The nanobody covers a patch of single-stranded DNA-binding protein where two strands and their connecting loop lie beside a helix, presenting aromatic, charged and polar side chains along with exposed backbone. All structures and shifts in binding described here come from computation, not experiment.

Target sequence: MAGETQITLVGNLTADPELRFTPSGAAVASFTVASTPRTFNRQTQEWEDGEAMFLNCSVWRQAAENVAQSLTKGMRVIVQGRLRARSYDDRDGNRRTVFEVQVDEIGPSLRYATAQVTRTTNQGGGQQQAQGWGQPQGQPQQQGDPWANSGDTPPF

Starting nanobody: DVQLVESGGGLVQPGGSLRLSCAASGFPIGTLVSGWFRQAPGKEREFIGSITRRVGKTFYAVSEKGRFTISRDNSKNTLYLQMNSLRPEDTAVYYCAAIRFGRYGDALYWGQGTLVTVSS

Predicted structure:
């Protein structure tokens, strides 16, 4: 796809995510991921850490609240998103370019941890809340399961 | 529909304290992401802080987070902003805001604002 740089990165949060509203009232969460590559040194027969890469990430709308509520400093995460360059003039008039990741998907890495997942509800009124995971298919339901069109029932 | 009404603004001396209230109606405030903004004359609206649904985790934009505290009382359906050590630059109209996330888009609600003036 022309003009987009898609990126997947794995790393650790350097601090707790920050949840903000923009002046127009959109929810956004900001956080930084530290990704440290490792290379094998054939002379020492040991893995060595390379230089850490730090990428600023943002995620929007309901996912912003979910990230801010679920993730904390130090957690290892997997992020998929779009890498964007942003330019601005600083206070001295110098042109600065920064890179940011606009997050499409994020989750905790389970390489070294376990996780408990809780479904969120989007309703303040008007619709019934979605129920938990694992409802059987083929029975009448009062409200739509967010995963109802997947064809698979989760194991729980 | 959600309606938000701020109160508690007024004139206060530098170094003083003030507690703003935001009474919500139409929806339980604890089911909405909510928070506070302010707008000084001639400036853009500025984010102060927010509070998450149900759990009530708080986030603050300003570097002096120890001066402002957001809290929520679900039994009174009210959001609060406690402001301490006020300064003349805190003079602004303060707004309560809430977001209801939806499948087809988010709904954003604003209060009408309450004026806080910090002056000797």
């Amino acid at each position: 796809m022309a003009g987009e740089t898609q990126i997947t990165l794995v790393g650790n949060l350097t601090a707790d995510p920050e949840l903000r509203f923009t002046p127009s009232g959109a929810a956004v969460a900001s956080f930084t991921v530290a990704s440290t590559p490792r290379t094998f040194n054939r002379q020492t027969q040991e893995w060595e850490d390379g230089e850490a890469m730090f990428l600023n990430c943002s995620v929007w709308r309901q996912a912003a609240e979910n990230v801010a509520q679920s993730l904390t400093k130090g957690m290892r995460v997997i992020v998929q998103g779009r890498l964007r360059a942003r330019s601005y003039d600083d206070r001295d008039g110098n042109r600065r370019t920064v890179f940011e990741v606009q997050v499409d998907e994020i989750g905790p890495s389970l390489r070294y941890a376990t996780a408990q997942v809780t479904r969120t509800t989007n309703q303040g009124g008007g619709q019934q809340q979605a129920q938990g995971w694992g409802q059987p298919q083929g029975q009448p339901q009062q409200q739509g399961d967010p995963w109802a069109n997947s064809g698979d029932t989760p194991p729980f | 529909d959600v309606q938000l009404v701020e109160s508690g603004g007024g004139l206060v001396q530098p170094g003083g304290s003030l507690r703003l209230s935001c009474a919500a109606s139409g929806f339980p405030i604890g089911t909405l992401v909510s928070g506070w903004f302010r707008q000084a004359p001639g400036k853009e609206r500025e984010f102060i802080g927010s509070i998450t649904r149900r759990v009530g985790k708080t986030f603050y934009a300003v570097s002096e987070k120890g001066r402002f505290t957001i809290s929520r009382d679900n039994s009174k359906n009210t959001l609060y902003l406690q402001m301490n050590s006020l300064r003349p630059e805190d003079t602004a109209v303060y707004y309560c805001a809430a977001i209801r996330f939806g499948r087809y888009g988010d709904a954003l609600y604003w209060g009408q604002g309450t004026l806080v003036t910090v002056s000797s």

Numbering is sequential along each chain and follows no antibody scheme. At the outset, binder Val33, Phe37, Phe47 and Ile99 surround target Phe21. CDR2 meets the target helix at Glu65, Ala68 and Gln69, while CDR3 reaches target Arg61. Every change is to the binder, and each variant is built on and compared with the current lead, initially the starting design.

The variant combining p.Phe27Ile and p.Phe101Thr ranks lower. Phe27 in CDR1 has no steady target contact, whereas Phe101 in CDR3 rests against target Ala27, Arg61, Gln62 and Glu65. The variant cannot be placed reliably, and loss of that broad aromatic contact is a plausible cause, though neither change is tested alone.

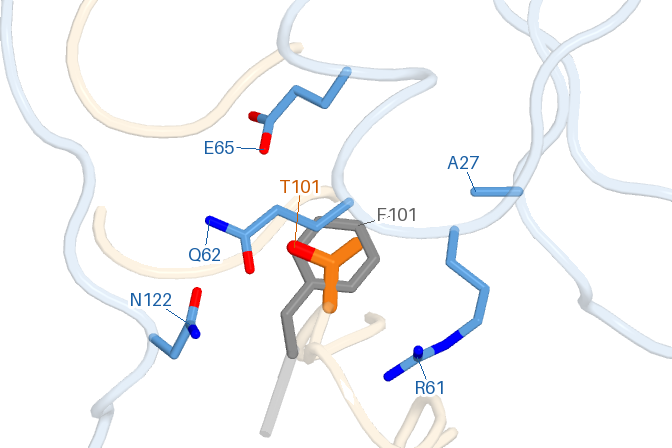
The p.Phe101Thr change is overlaid on the earlier pose, with the old side chain gray, the new one orange and target Ala27, Arg61, Gln62 and Glu65 blue. In every panel, a dashed line is a polar contact in that particular model; the text follows the consensus of the predictions, so the two can differ.

Pairing p.Phe59Met with p.Ile99Val underperforms in silico. Phe59 in CDR2 covers target Glu18, Leu19 and Ala68, and Ile99 in CDR3 touches target Phe21 and Ala27. No dependable pose emerges, perhaps because two hydrophobic contacts are thinned at once.

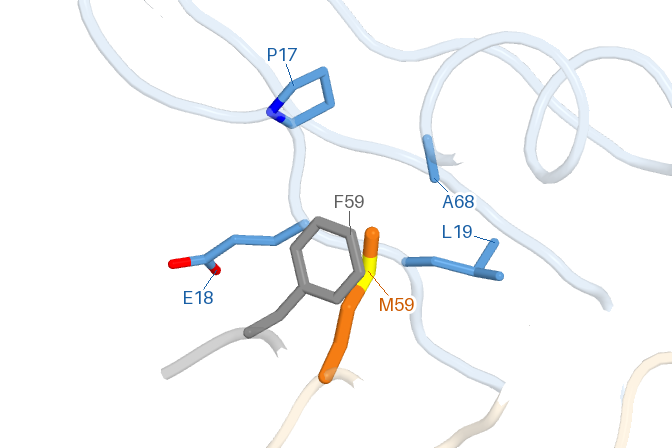
The p.Phe59Met change is shown beside target Pro17, Glu18, Leu19 and Ala68.

On its own, p.Val33Leu ranks far higher and becomes the current lead. This CDR1 position lies against target Phe21 and Glu65 both before and after, while binder Phe101 loses its contact with that glutamate. Leucine's extra carbon probably fills the space between strand and helix more completely.

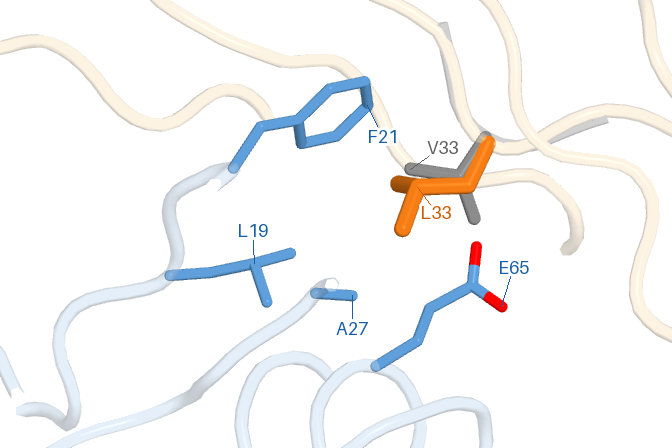
The p.Val33Leu change sits among target Leu19, Phe21, Ala27 and Glu65, with the old binder overlaid on the new pose.

With p.Phe59Leu and p.Tyr109Phe, the design ranks lower. Leu59 still meets target Leu19 and Ala68, but the binder shifts; position 109 in CDR3 has no steady partner in either form. A flat ring may suit position 59 better, although the lost tyrosine hydroxyl could also matter.

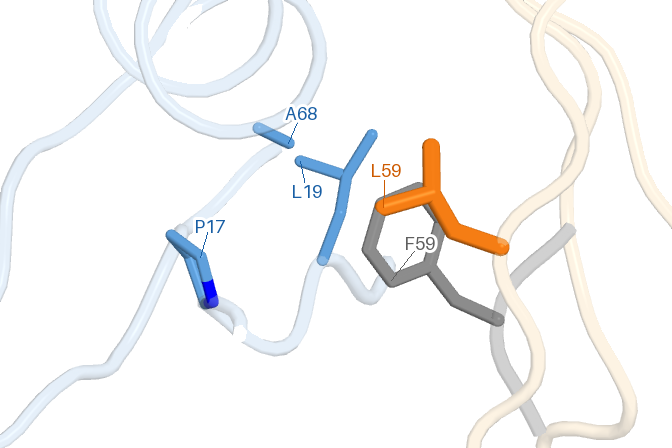
Target Pro17, Leu19 and Ala68 are drawn around p.Phe59Leu.

The single change p.Ala97Phe underperforms by a wide margin in silico. Ala97, at the base of CDR3, sits against target Phe21, and the variant has no trustworthy pose. A space suited to a methyl group probably cannot take a benzyl group.

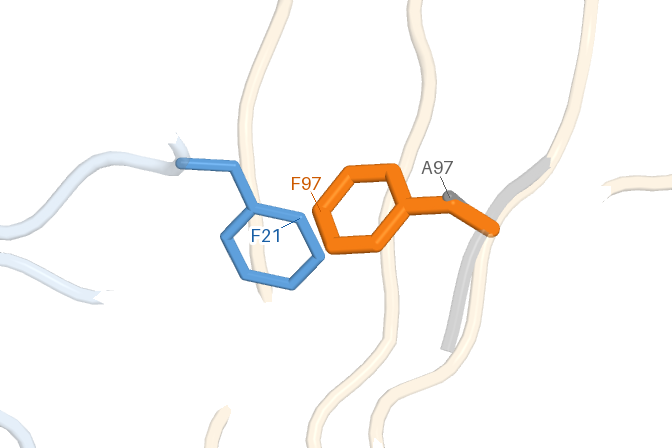
The p.Ala97Phe change is overlaid on the earlier pose beside target Phe21.

Together, p.Ser34Val and p.Lys57Asn rank lower. Either residue at CDR1 position 34 only grazes target Phe21. In CDR2, Lys57 hydrogen-bonds to the backbone of target Ala68, whereas Asn57 leans on target Gln69; the binder moves, and its Val55 leaves that glutamine. Asparagine may be too short to keep the hydrogen bond.

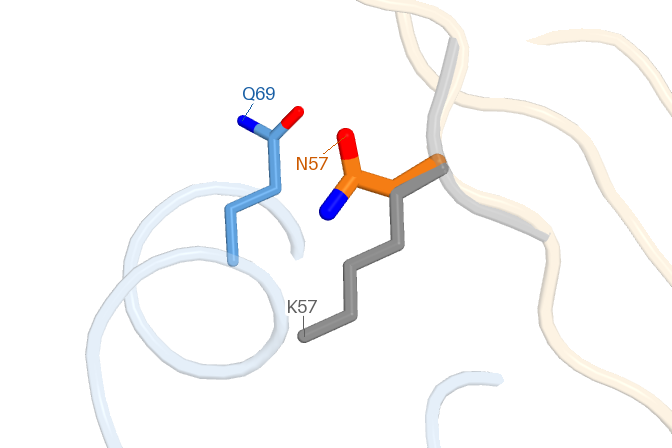
The p.Lys57Asn change appears with target Gln69, the old binder overlaid on the new pose.

Making both p.Ser50Phe and p.Phe59Tyr in CDR2 yields a variant that ranks far lower. In the current lead, Ser50 lies against target Phe21, and Phe59 against target Leu19 and Ala68. With both enlarged, no convincing pose is found. A rigid ring at position 50 may crowd target Phe21, though the added hydroxyl at position 59 could also be responsible.

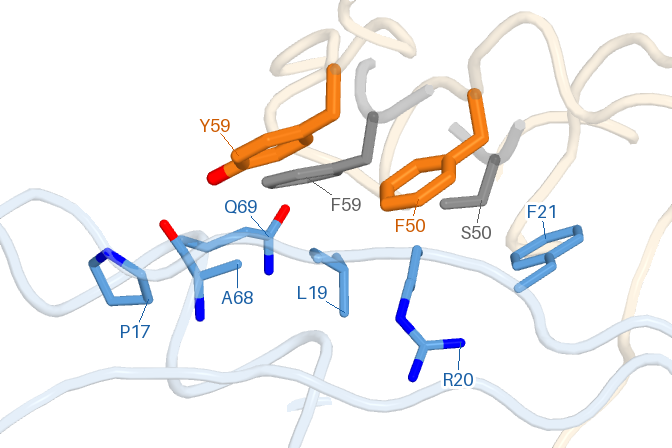
The p.Ser50Phe and p.Phe59Tyr changes are shown with target Pro17, Leu19, Arg20, Phe21, Ala68 and Gln69.

A variant carrying p.Pro28Trp and p.Arg100Ile underperforms in silico. Neither original residue engages the target steadily, while Trp28 in CDR1 reaches target Trp133 and Ile100 in CDR3 reaches target Gln123. These added contacts do not explain the decline.

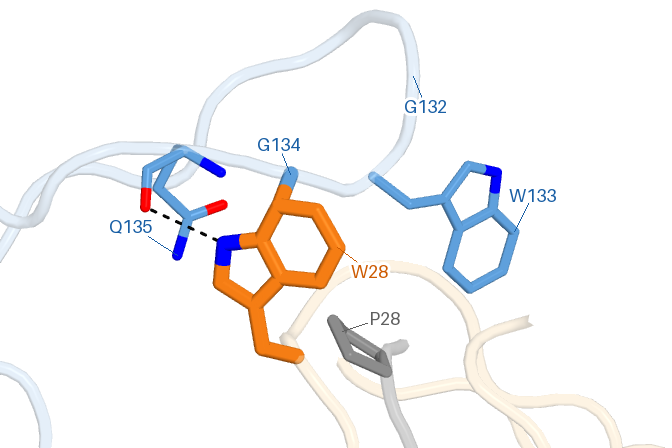
The p.Pro28Trp change is shown with target Gly132, Trp133, Gly134 and Gln135.

Introducing p.Asp106Leu sends the design far lower in rank. Asp106 in CDR3 forms a salt bridge with target Arg61, and with leucine the binder's placement becomes uncertain. The likely cost is leaving the arginine facing a hydrocarbon in place of a countercharge.

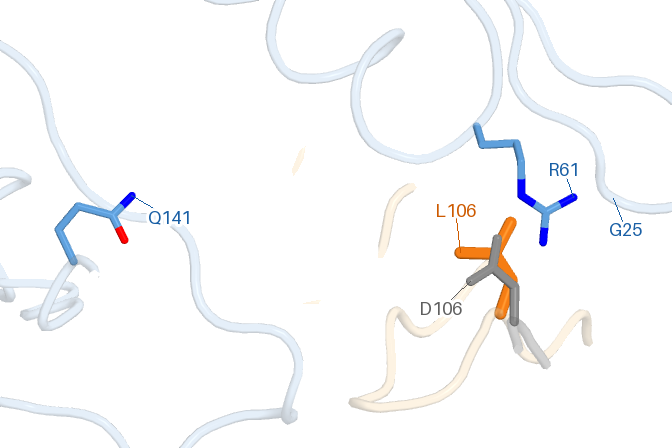
Target Gly25, Arg61 and Gln141 are drawn near p.Asp106Leu.

The combination of p.Ala98Met and p.Ala107Lys outperforms the current lead in silico, and both changes are carried forward. Neither CDR3 position holds a steady target contact before or after, so the interface offers no direct explanation. An effect on the loop's own shape is possible.

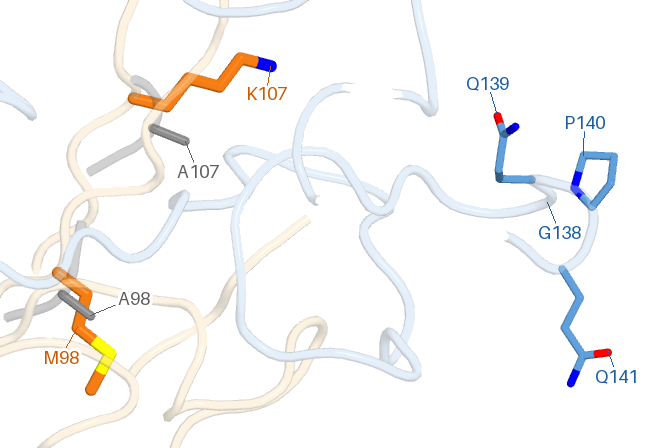
The p.Ala98Met and p.Ala107Lys changes appear with target Gly138, Gln139, Pro140 and Gln141.

Combining p.Leu33Ala with p.Ile99Val ranks far lower. Ala33 scarcely reaches target Phe21 and Glu65, and Val99 keeps target Phe21 but gives up Ala27. As the pose shifts, binder Arg53 and Phe101 gain helix contacts, but binder Ser50, Phe59 and Ala97 lose strand contacts, including a hydrogen bond to the backbone of target Leu19. The smaller side chains seem to leave the hydrophobic centre underfilled.

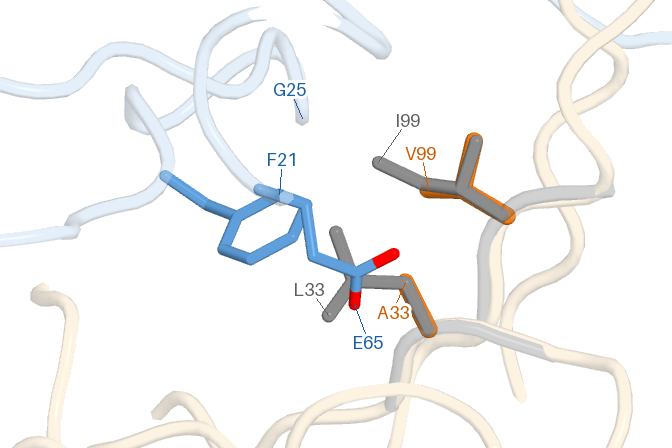
The p.Leu33Ala and p.Ile99Val changes appear with target Phe21, Gly25 and Glu65, the old binder overlaid on the new pose.

At the same CDR1 position, p.Leu33Asp underperforms heavily in silico. Leucine's packing against target Phe21 and Glu65 gives way to an unresolved pose. A carboxylate would be costly to bury beside the ring and would probably repel the glutamate.

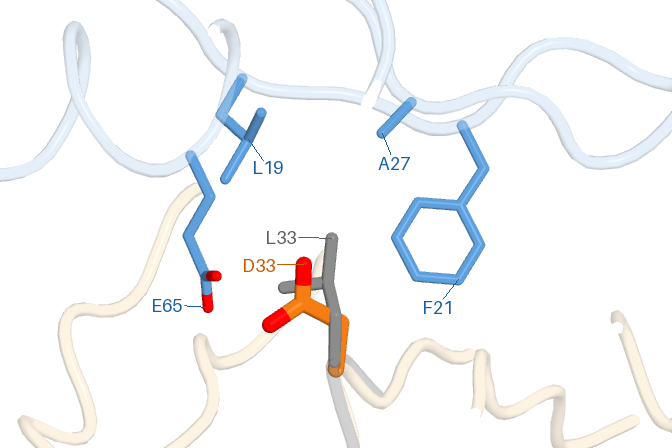
The p.Leu33Asp change is overlaid on the earlier pose among target Leu19, Phe21, Ala27 and Glu65.

The variant with p.Gly105Glu and p.Leu108Thr ranks higher and takes over as the current lead. In CDR3, position 105 only brushes target Arg61 in either form, while Thr108 keeps leucine's contact with target Gly25 and adds a hydrogen bond to its backbone. The binder resettles, bringing its Asp106 against target Arg61 and its Trp110 against target Gly25, though its Ser50 loses the bond to target Leu19. A hydroxyl plausibly suits the exposed backbone, but the two changes share the credit.

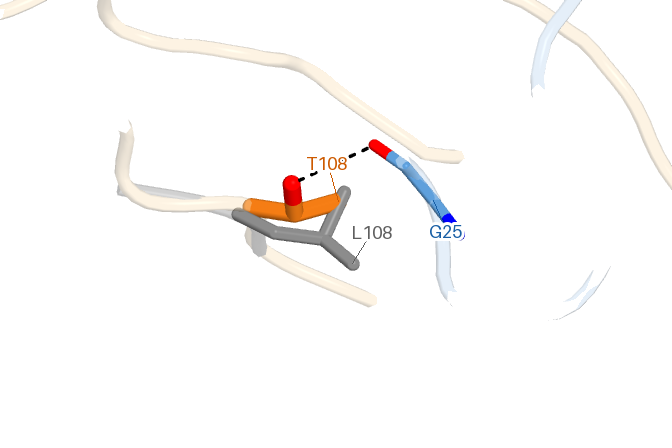
The p.Leu108Thr change is shown at target Gly25, with the old binder overlaid on the new pose.

When p.Arg53Lys accompanies p.Ala97Lys, the design ranks far lower. Lys53 in CDR2 preserves arginine's interactions with target Glu65 but not its hydrogen bond to target Gln62. Lys97 stays on target Phe21 and bonds to the backbone of target Gly25. In the shifted pose, binder Phe101 regains target Glu65, while binder Ser50, Ile99 and Asp106 lose packing on target Phe21, Ala27 and Arg61, respectively. Crowding at position 97 and the missing guanidinium group may both contribute.

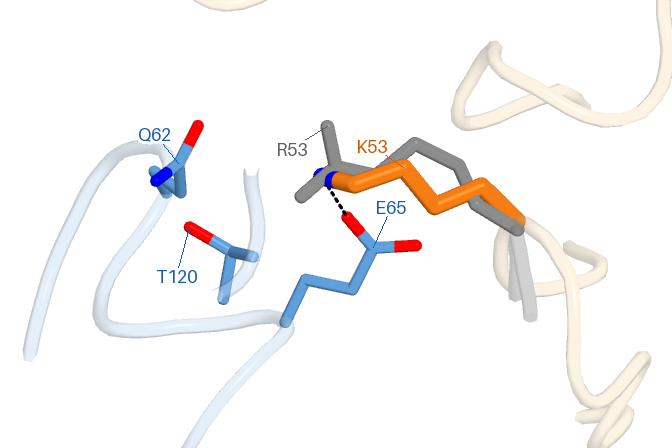
The p.Arg53Lys change faces target Gln62 and Glu65, with the old binder overlaid on the new pose.

The pair p.Thr31Phe and p.Ile99Arg markedly underperforms in silico. Thr31 in CDR1 only skims target Gln123, whereas Ile99 nestles against target Phe21 and Ala27. No reliable pose is found, possibly because a long, charged side chain fits that nonpolar site poorly.

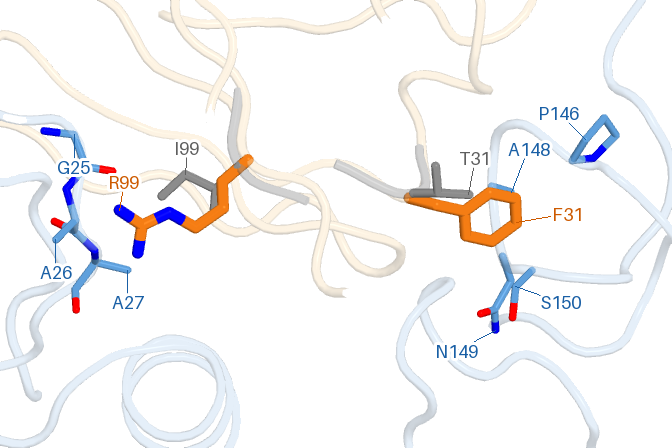
The p.Thr31Phe and p.Ile99Arg changes are overlaid on the earlier pose, with target residues including Gly25, Ala27 and Pro146.

With p.Pro28Leu and p.Ser50Leu, the ranking is essentially unchanged, and the current lead stays. Leu28 gains a backbone hydrogen bond with target Gly126. In CDR2, Leu50 extends serine's contact with target Phe21 to Leu19 and Arg20, and binder Thr52 and Ile99 add packing on target Gln69 and Ala26. The extra contacts bring no evident gain in predicted binding.

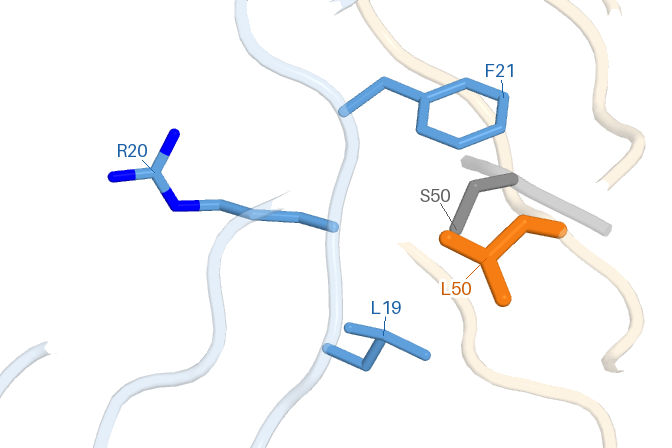
Target Leu19, Arg20 and Phe21 are drawn beside p.Ser50Leu.

Taken alone, p.Gly35Leu ranks far lower. Gly35 in CDR1 hardly meets target Phe21, while leucine presses directly on it. The binder shifts, gaining contacts with target Gln69 and Ser24, but framework Phe37 loses target Phe21 and Thr22, and framework Phe47 loses target Arg20. The new side chain appears to wedge the framework away from the strand.

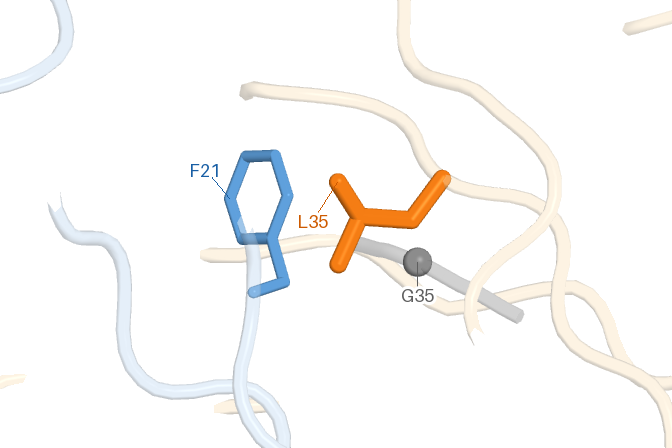
The p.Gly35Leu change is shown against target Phe21.

The best design overall carries p.Val33Leu, p.Ala98Met, p.Gly105Glu, p.Ala107Lys and p.Leu108Thr, and ranks far higher than the start.

Its sequence is: DVQLVESGGGLVQPGGSLRLSCAASGFPIGTLLSGWFRQAPGKEREFIGSITRRVGKTFYAVSEKGRFTISRDNSKNTLYLQMNSLRPEDTAVYYCAMIRFGRYEDKTYWGQGTLVTVSS

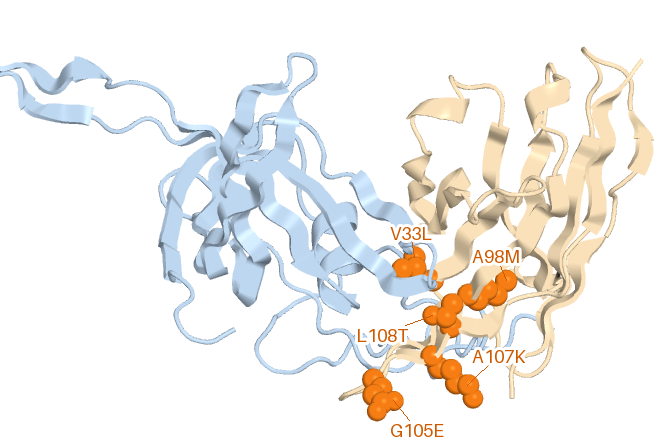
The whole final complex shows the target in pale blue and the binder in pale orange, with changed side chains as orange spheres.

The predictions favor a closely fitted nonpolar pocket around target Phe21, built from binder Leu33, Phe37, Phe47 and Ile99, with Gly35 and Ala97 kept small. Around it, they favor phenylalanine at binder positions 59 and 101 and matched polar partners: Arg53 for target Glu65 and Gln62, Asp106 for target Arg61, and Lys57 and Thr108 for the target backbone at Ala68 and Gly25. Several of these preferences rest on paired changes, and those for the framework on contacts alone. The things to avoid are charge or empty space within the pocket, bulk at binder positions 35 and 97, and loss of the salt bridge to target Arg61.